Researcher: The target is a DUF4937 domain-containing protein from Lentzea, possibly just one domain of it. How does the starting antibody Fv sit on it?

Target: MLIKWVRCEVTDPAAFDRGQRGWGALAGLPGFLGQRGGWGEQGIAHVVAFWRSADDHAAFLAGPHDALAAAQRGTYGEIEVRLFEGDPALVASDLRCVTGEVVALEPSWTVPPAV

Starting design: VH: EVQLQQSGPELEKPGASVKISCMASGYDFEFYRINWVKQSNGKSLEWIGNIGPLTVKTRYNQKFKDKATLTVDKSSSTAYMQLKSLTSEDSAVYYCARSHFGDDPGSPFDYWGQGTSVTVSS VL: DIVMTQSPATLSVTPGDRVSLSCRASQSISSYIHWYQQKSHESPRLLIKYNKPTDIPSRFSGSGSGSDFTLSINSVEPEDVGVYYCQNAYSDVPTFGSGTKLEIK

Predicted complex (target, then binder):
């Protein structure tokens, strides 16, 4: 299973938060297993997404990703993306093992998989 | 219409420096990285690095770290690449190319400049 | 760096032929691959991102996952002459294949 870690150096926290609330369309995508996120230290935002496979995630990047991401452009100055293989069940409640810091979770950023 | 307009051909002597410009239009310049790519012998493509215009943060291929310097001027929506200490191995066509900020470095180069030929004479 | 190996170096075809251009990565990159077309005296053009076509003719398609990838052209047309490059999109350093030159007999 694929774990995607997104780390943003946020420049406009309120606009970033509003944009991050808009990722609900992920819930219906093939292979999407959930997404969570929140605030780290010094204006850093962390988002961790879980995918059944890298191929499902690549299909998402080829399709709807850019339209969904457009809402958050201009809210951060820098972004880093890292991909890991792992078990989402080991990470879902505590993102620290992925991010390397305590993440103050934002419940409104959570996107569950579709039922 | 997205356009990346590059400066014209350069002919230089060994040891000189050259600065290539890439003027962007038709999109929000601050929301995309500008990448630089070297094409040698009309075929071989190598990524040099990129620059994010919002924070002016640069990323370099280690091979080019001591050769190239990337800058931007936000007010003119123009990215620059300076090549220093030119040798005949620097003779190539250099492209600027745009990529999405959100999926870097995996983002594709969706729009390219027309290329700038640099020739370093012996 | 991930090395991208393309074959053949040159492919000579007749219009209407179905062709396959091969690209192999030195390690698994899943489906994180892009393809570009460069016509003579032009800059590269993005054709395929993450194995999916962009706004391009339907005769072009990308396939493969892991380390072996194929760009397919169902029915080659004369305007398809050019060099085709694959690009690793998995690592922090984008790397390109050496290209496959497509030409008409």
């Amino acid at each position: 299973m694929l774990i995607k870690w997104v780390r943003c150096e946020v420049t406009d926290p309120a606009a970033f938060d509003r944009g991050q609330r808009g990722w609900g369309a992920l819930a219906g995508l093939p292979g999407f297993l959930g997404q969570r996120g929140g605030w780290g230290e010094q204006g850093i935002a962390h988002v961790v997404a879980f995918w059944r496979s890298a191929d499902d995630h690549a299909a998402f990047l080829a399709g709807p990703h850019d339209a969904l991401a457009a809402a958050q452009r201009g809210t951060y100055g820098e972004i880093e993306v890292r991909l890991f293989e792992g078990d989402p069940a080991l990470v879902a409640s505590d993102l620290r093992c992925v991010t390397g810091e305590v993440v103050a979770l934002e419940p409104s950023w959570t996107v569950p998989p579709a039922v | 219409e997205v356009q990346l307009q590059q400066s014209g051909p350069e002919l230089e002597k060994p040891g000189a420096s050259v600065k290539i410009s890439c003027m962007a239009s038709g999109y929000d310049f601050e929301f995309y990285r500008i990448n630089w790519v070297k094409q040698s012998n009309g075929k071989s493509l190598e990524w040099i690095g990129n620059i994010g215009p919002l924070t002016v943060k640069t990323r370099y291929n280690q091979k080019f770290k001591d050769k190239a310097t990337l800058t931007v001027d936000k007010s003119s929506s123009t990215a620059y690449m300076q090549l220093k200490s030119l040798t005949s191995e620097d003779s190539a066509v250099y492209y600027c190319a745009r990529s999405h900020f959100g999926d870097d470095p995996g983002s594709p180069f969706d729009y390219w400049g027309q290329g700038t030929s640099v020739t370093v004479s012996s | 760096d991930i090395v991208m190996t393309q074959s053949p170096a040159t492919l000579s075809v007749t219009p209407g032929d179905r062709v396959s251009l091969s690209c192999r990565a030195s390690q698994s990159i899943s489906s994180y691959i892009h393809w570009y077309q460069q016509k003579s005296h032009e800059s590269p053009r993005l054709l395929i991102k993450y194995n999916k076509p962009t706004d391009i003719p339907s005769r072009f398609s990308g396939s493969g996952s892991g380390s072996d990838f194929t760009l397919s052209i169902n029915s080659v047309e004369p305007e398809d002459v050019g060099v085709y490059y694959c690009q690793n999109a998995y690592s922090d350093v984008p790397t390109f294949g050496s290209g496959t030159k497509l030409e008409i007999k």

Modeller: The light chain covers the target's helical stretch from Ala54 to Asp66, while the heavy chain mainly meets its Arg73 loop and the strand around Glu78. All structures and binding effects here are predicted, not measured. Numbering is sequential along each chain; binder residues are marked heavy or light, and the rest are the target's.

Researcher: What about heavy Gly52 to Asn with heavy Leu54 to Asn? The glycine has no steady contact, and the leucine rests on Gly77.

Modeller: This candidate is a far better predicted binder and becomes the incumbent. Heavy Asn52 hydrogen-bonds to Glu78 and the Gly77 backbone, while heavy Asn54 only grazes the target. The new bonds probably help, though neither mutation is isolated.

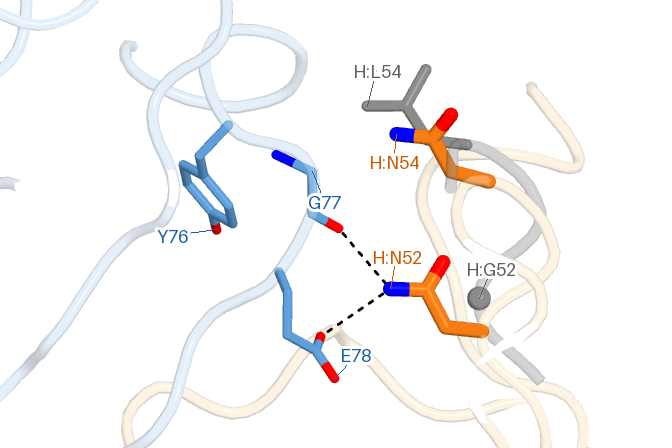
Heavy Gly52 to Asn and Leu54 to Asn near Gly77 and Glu78, with old side chains gray, new ones orange and target residues blue. Only one of the repeated predictions is pictured each time, with dashes for its possible hydrogen bonds; only those that persist from model to model count as bonds in the text.

Researcher: And heavy Arg33 to Gln with light Tyr32 to Phe? The arginine salt-bridges Glu78; the tyrosine lies against the helix, hydrogen-bonding to His57 and the Ala54 backbone.

Modeller: Predicted binding is sharply reduced. The glutamine loses contact, and the phenylalanine keeps only packing on Ala58 and Leu83. Losing the charge, the hydroxyl or both could explain it.

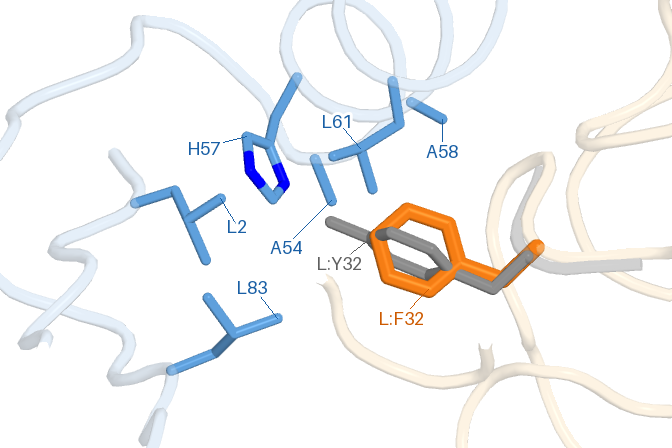
Light Tyr32 to Phe beside Ala54, His57, Ala58 and Leu83.

Researcher: Heavy Phe101 packs against Ile79, and heavy Gly102 brushes Ile79 and Val81. Suppose they become Leu and Asp, respectively?

Modeller: That comes out ahead in the prediction and is the new incumbent. The leucine settles against Tyr76, while the aspartate makes only glancing contacts. These shifts don't clearly explain the gain.

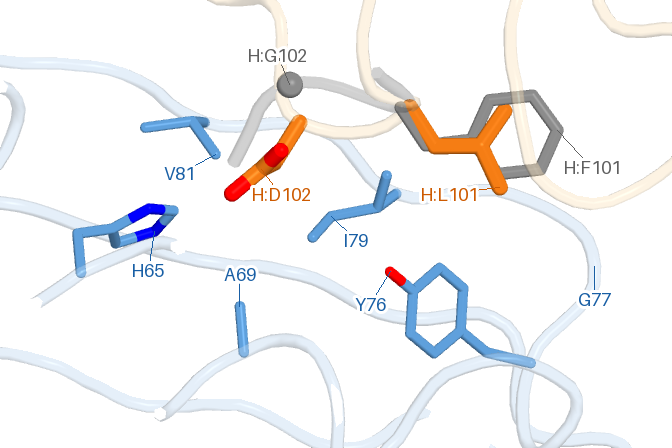
Heavy Phe101 to Leu and Gly102 to Asp near Tyr76, Ile79 and Val81.

Researcher: Take heavy Thr55 to Ser with light Ser31 to His. The threonine touches Gly77 and hydrogen-bonds to Glu78; the serine bonds to Asp55 through backbone and side chain.

Modeller: It is a much poorer predicted binder. Heavy Ser55 keeps Glu78 but leaves Gly77, and light His31 loses the backbone bond. Both sites may depend on a close fit as well as a hydrogen-bond donor.

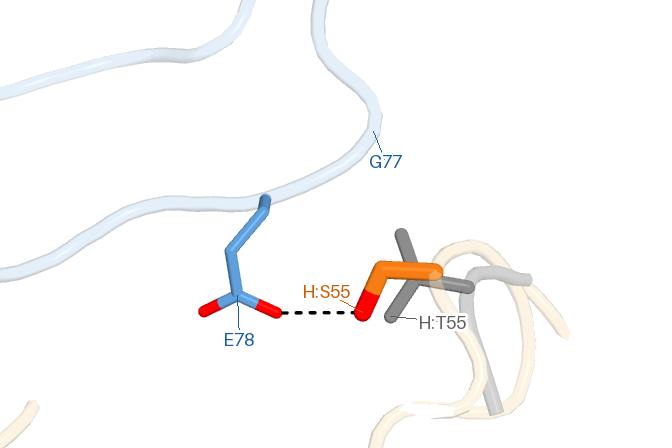
Heavy Thr55 to Ser beside Gly77 and Glu78.

Researcher: Heavy Asn52 and Thr55 both hydrogen-bond to Glu78. What of Asp at 52 and Ile at 55?

Modeller: The pair falls behind in the prediction. The aspartate loses contact, the isoleucine only packs, and heavy Arg33 loses its salt bridge, although heavy Lys57 gains one to Glu78. Replacing donors with an acid and a hydrocarbon probably suits that carboxylate poorly.

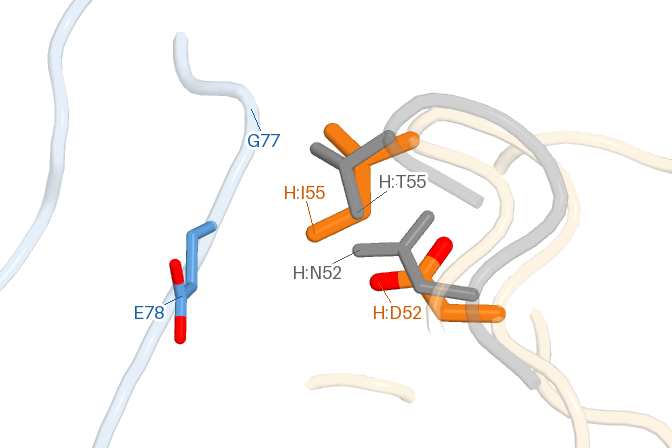
Heavy Asn52 to Asp and Thr55 to Ile near Gly77 and Glu78.

Researcher: How about heavy Tyr32 to Asn with light Ser31 to Gly? The tyrosine now just skims Arg73, and the serine holds Asp55.

Modeller: Predicted binding is reduced. The asparagine makes no steady contact, and the glycine keeps only the backbone bond. The missing serine hydroxyl may matter, but heavy Thr55 also lets go of Glu78.

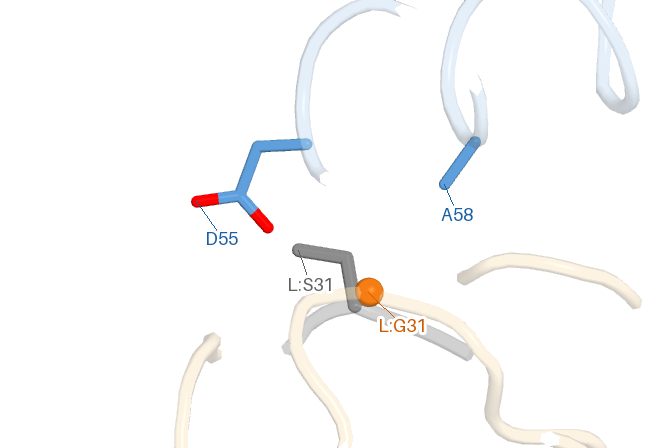
Light Ser31 to Gly near Asp55 and Ala58.

Researcher: Consider heavy His100 to Ala and heavy Asp104 to Thr. The histidine hydrogen-bonds to Arg73, and the aspartate grazes Val81.

Modeller: Predicted binding is essentially unchanged, so the incumbent stays. The alanine gives up the bond, while the threonine packs against Val81. Either both effects are small or they cancel.

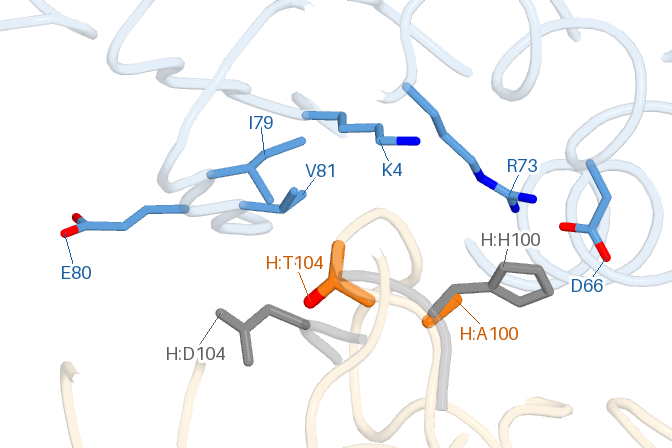
Heavy His100 to Ala and Asp104 to Thr with Arg73 and Val81.

Researcher: What if heavy Pro105, lightly touching Val81, becomes Phe, while light Ser31, on Asp55, becomes His?

Modeller: That comes out far behind in the prediction. The phenylalanine finds no steady partner. The histidine again loses the backbone bond, and light Tyr32 loses its bond to Ala54, suggesting that bulk at light 31 unsettles the loop.

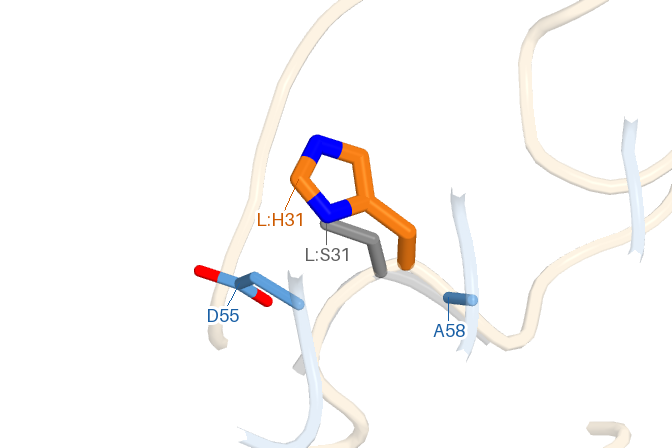
Light Ser31 to His against Asp55 and Ala58.

Researcher: And heavy Asp102 to Asn with light Ser30 to Ala? The former brushes His65 and Ile79, among others, and the latter Ala54 and Asp55.

Modeller: The prediction is about level, and neither is kept. The asparagine stays peripheral, and the alanine rests on Ala54. Neither that charge nor that hydroxyl seems essential.

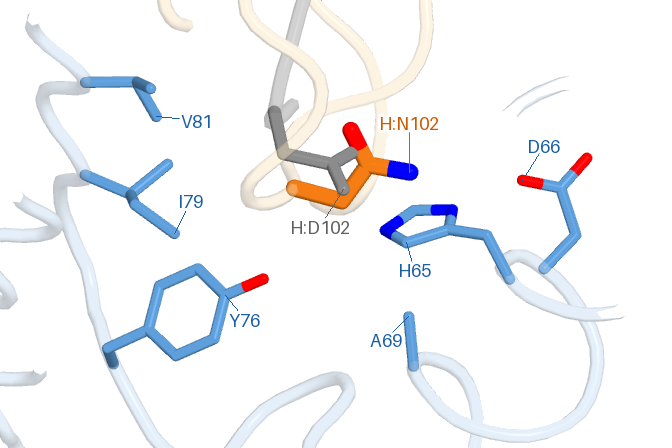
Heavy Asp102 to Asn near His65, Tyr76 and Ile79.

Researcher: Heavy Thr55 sits on Gly77 and Glu78, and heavy Leu101 on Tyr76. What about Tyr at 55 and Phe at 101?

Modeller: This is a poorer predicted binder. The phenylalanine still meets Tyr76, but the tyrosine trades the Glu78 bond for one to Glu9, and heavy Lys57 loses its salt bridge to Glu80. The larger ring may disturb this polar cluster.

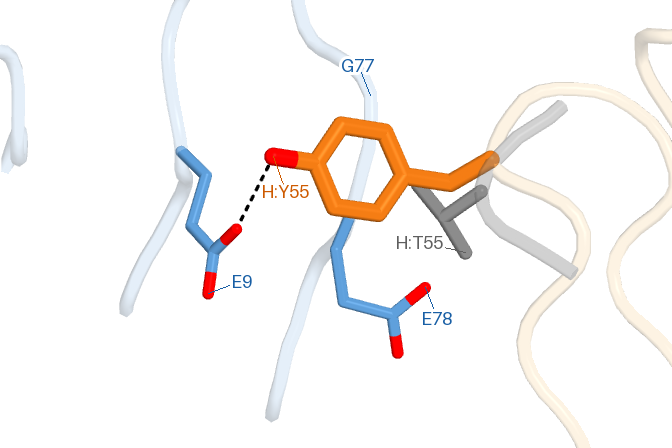
Heavy Thr55 to Tyr with Glu9, Gly77 and Glu78.

Researcher: Suppose light Ser31 becomes Lys and light Tyr32 becomes Trp, where they bond to Asp55, Ala54 and His57?

Modeller: Predicted binding is greatly reduced. Both lose their hydrogen bonds: the lysine merely leans on Asp55, and the tryptophan on His57 and Leu83. Opposite charge and a larger ring apparently cannot replace well-placed hydroxyls.

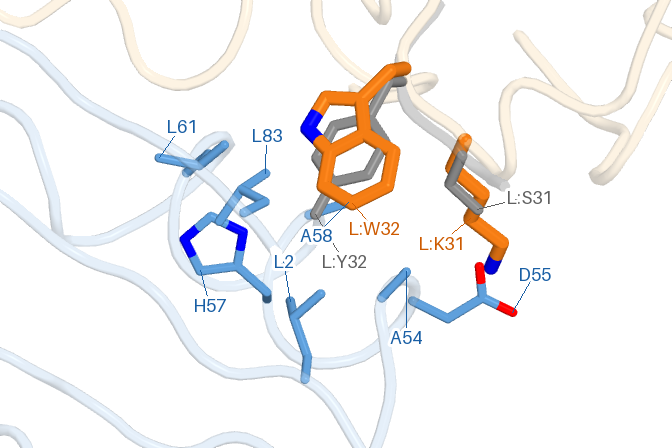
Light Ser31 to Lys and Tyr32 to Trp near Asp55, His57 and Leu83.

Researcher: What of heavy Leu101 to Asp and heavy Asp104 to Ser, which lie against Tyr76 and just beside Val81, respectively?

Modeller: Predicted binding holds about steady, leaving the incumbent in place. The new aspartate's backbone bonds to Tyr76, and the serine bonds to His65. This loop seems able to exchange packing for polar contacts.

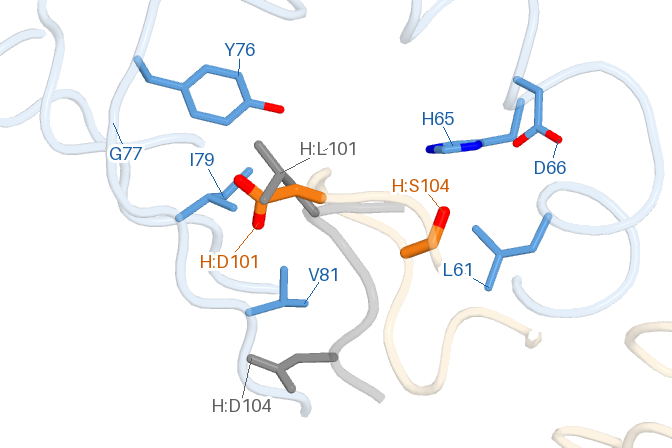
Heavy Leu101 to Asp and Asp104 to Ser with His65 and Tyr76.

Researcher: Take heavy Asn52 to His and heavy Pro105 to Trp. The asparagine links Gly77 and Glu78; the proline skims Val81.

Modeller: The candidate comes out behind in the prediction. The histidine keeps the Gly77 bond, but both it and heavy Thr55 lack bonds to Glu78, a plausible cost. The tryptophan still only skims Val81.

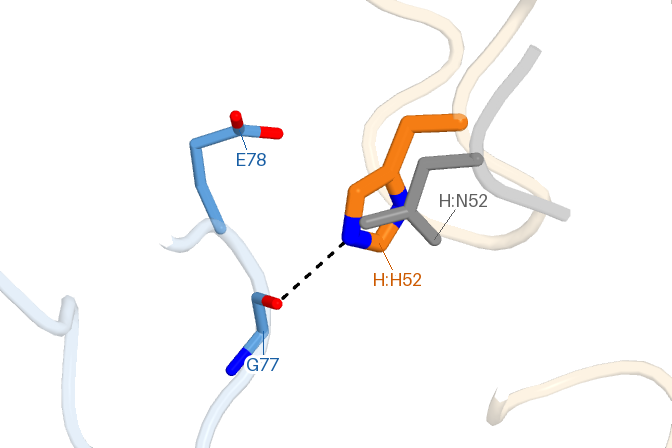
Heavy Asn52 to His beside Gly77 and Glu78.

Researcher: And heavy Thr55 to Ile with light Tyr50 to Leu? The threonine bonds to Glu78, and the tyrosine covers Ala58, Leu61 and Ala62.

Modeller: It is a far poorer predicted binder. The isoleucine cannot make that bond, and the leucine misses Ala58. A broad ring probably covers this nonpolar helix face better, though the blame may be shared.

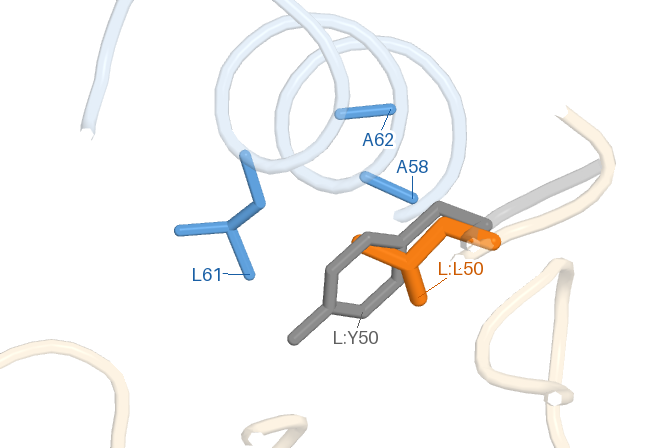
Light Tyr50 to Leu over Ala58, Leu61 and Ala62.

Researcher: How about heavy Tyr32 to Val and heavy Arg33 to Phe? The tyrosine brushes Arg73; the arginine holds Glu78 and the Ile79 backbone.

Modeller: Predicted binding is reduced. Neither replacement keeps a steady contact. As with glutamine at heavy 33, losing the positive charge facing Glu78 is a likely contributor.

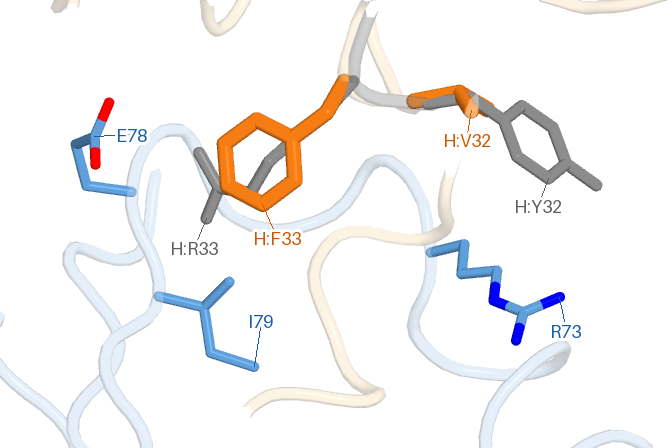
Heavy Tyr32 to Val and Arg33 to Phe near Arg73, Glu78 and Ile79.

Researcher: Consider heavy Glu30 to Thr, Asp104 to Thr and Ser107 to Arg. Of these, only the aspartate touches the target, faintly at Val81.

Modeller: Predicted binding is improved, making this the incumbent. Heavy Arg107 salt-bridges Asp66, heavy Thr104 packs on Val81, and heavy Thr30 stays clear. Heavy Pro105 gains His57 and Leu61, while light Tyr32 sheds some packing. The salt bridge is a plausible cause, but it is not isolated.

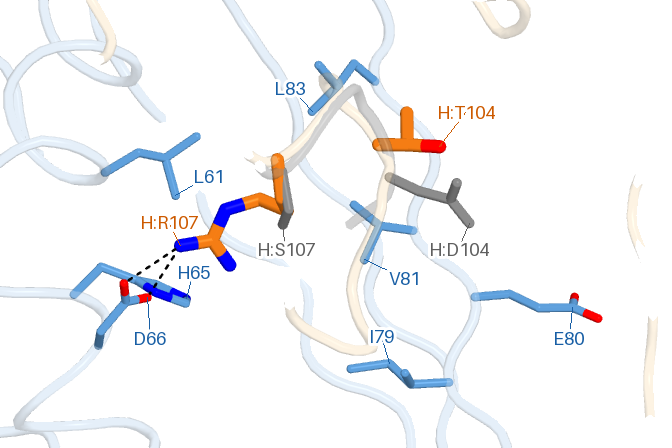
Heavy Asp104 to Thr and Ser107 to Arg with Val81 and Asp66.

Researcher: Which design is best overall?

Modeller: This incumbent, a far better predicted binder than the start, with a confidently modelled interface. It carries heavy Thr30, Asn52, Asn54, Leu101, Asp102, Thr104 and Arg107.

Final design: VH: EVQLQQSGPELEKPGASVKISCMASGYDFTFYRINWVKQSNGKSLEWIGNINPNTVKTRYNQKFKDKATLTVDKSSSTAYMQLKSLTSEDSAVYYCARSHLDDTPGRPFDYWGQGTSVTVSS VL: DIVMTQSPATLSVTPGDRVSLSCRASQSISSYIHWYQQKSHESPRLLIKYNKPTDIPSRFSGSGSGSDFTLSINSVEPEDVGVYYCQNAYSDVPTFGSGTKLEIK

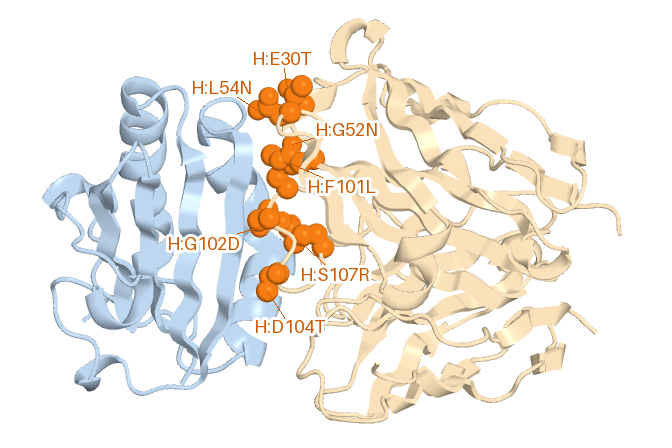
The final complex, with the target pale blue, the binder pale orange and side chains differing from the start as orange spheres.

Researcher: What does this target want from a binder?

Modeller: Mutations came in groups, so single-position preferences are inferences. The predictions favor a positive charge and compact donors around Glu78, from heavy Arg33, Asn52 and Thr55, and positive partners for Asp66, from heavy Arg107 and light Lys49. On the helix, they favor a small hydroxyl at light 31 for Asp55, and tyrosines at light 32 and 50. Heavy 101, 102 and 104 look more tolerant. The predictions disfavor an acid at heavy 52, a neutral residue at heavy 33, and extra bulk at heavy 55, heavy 105 or light 31.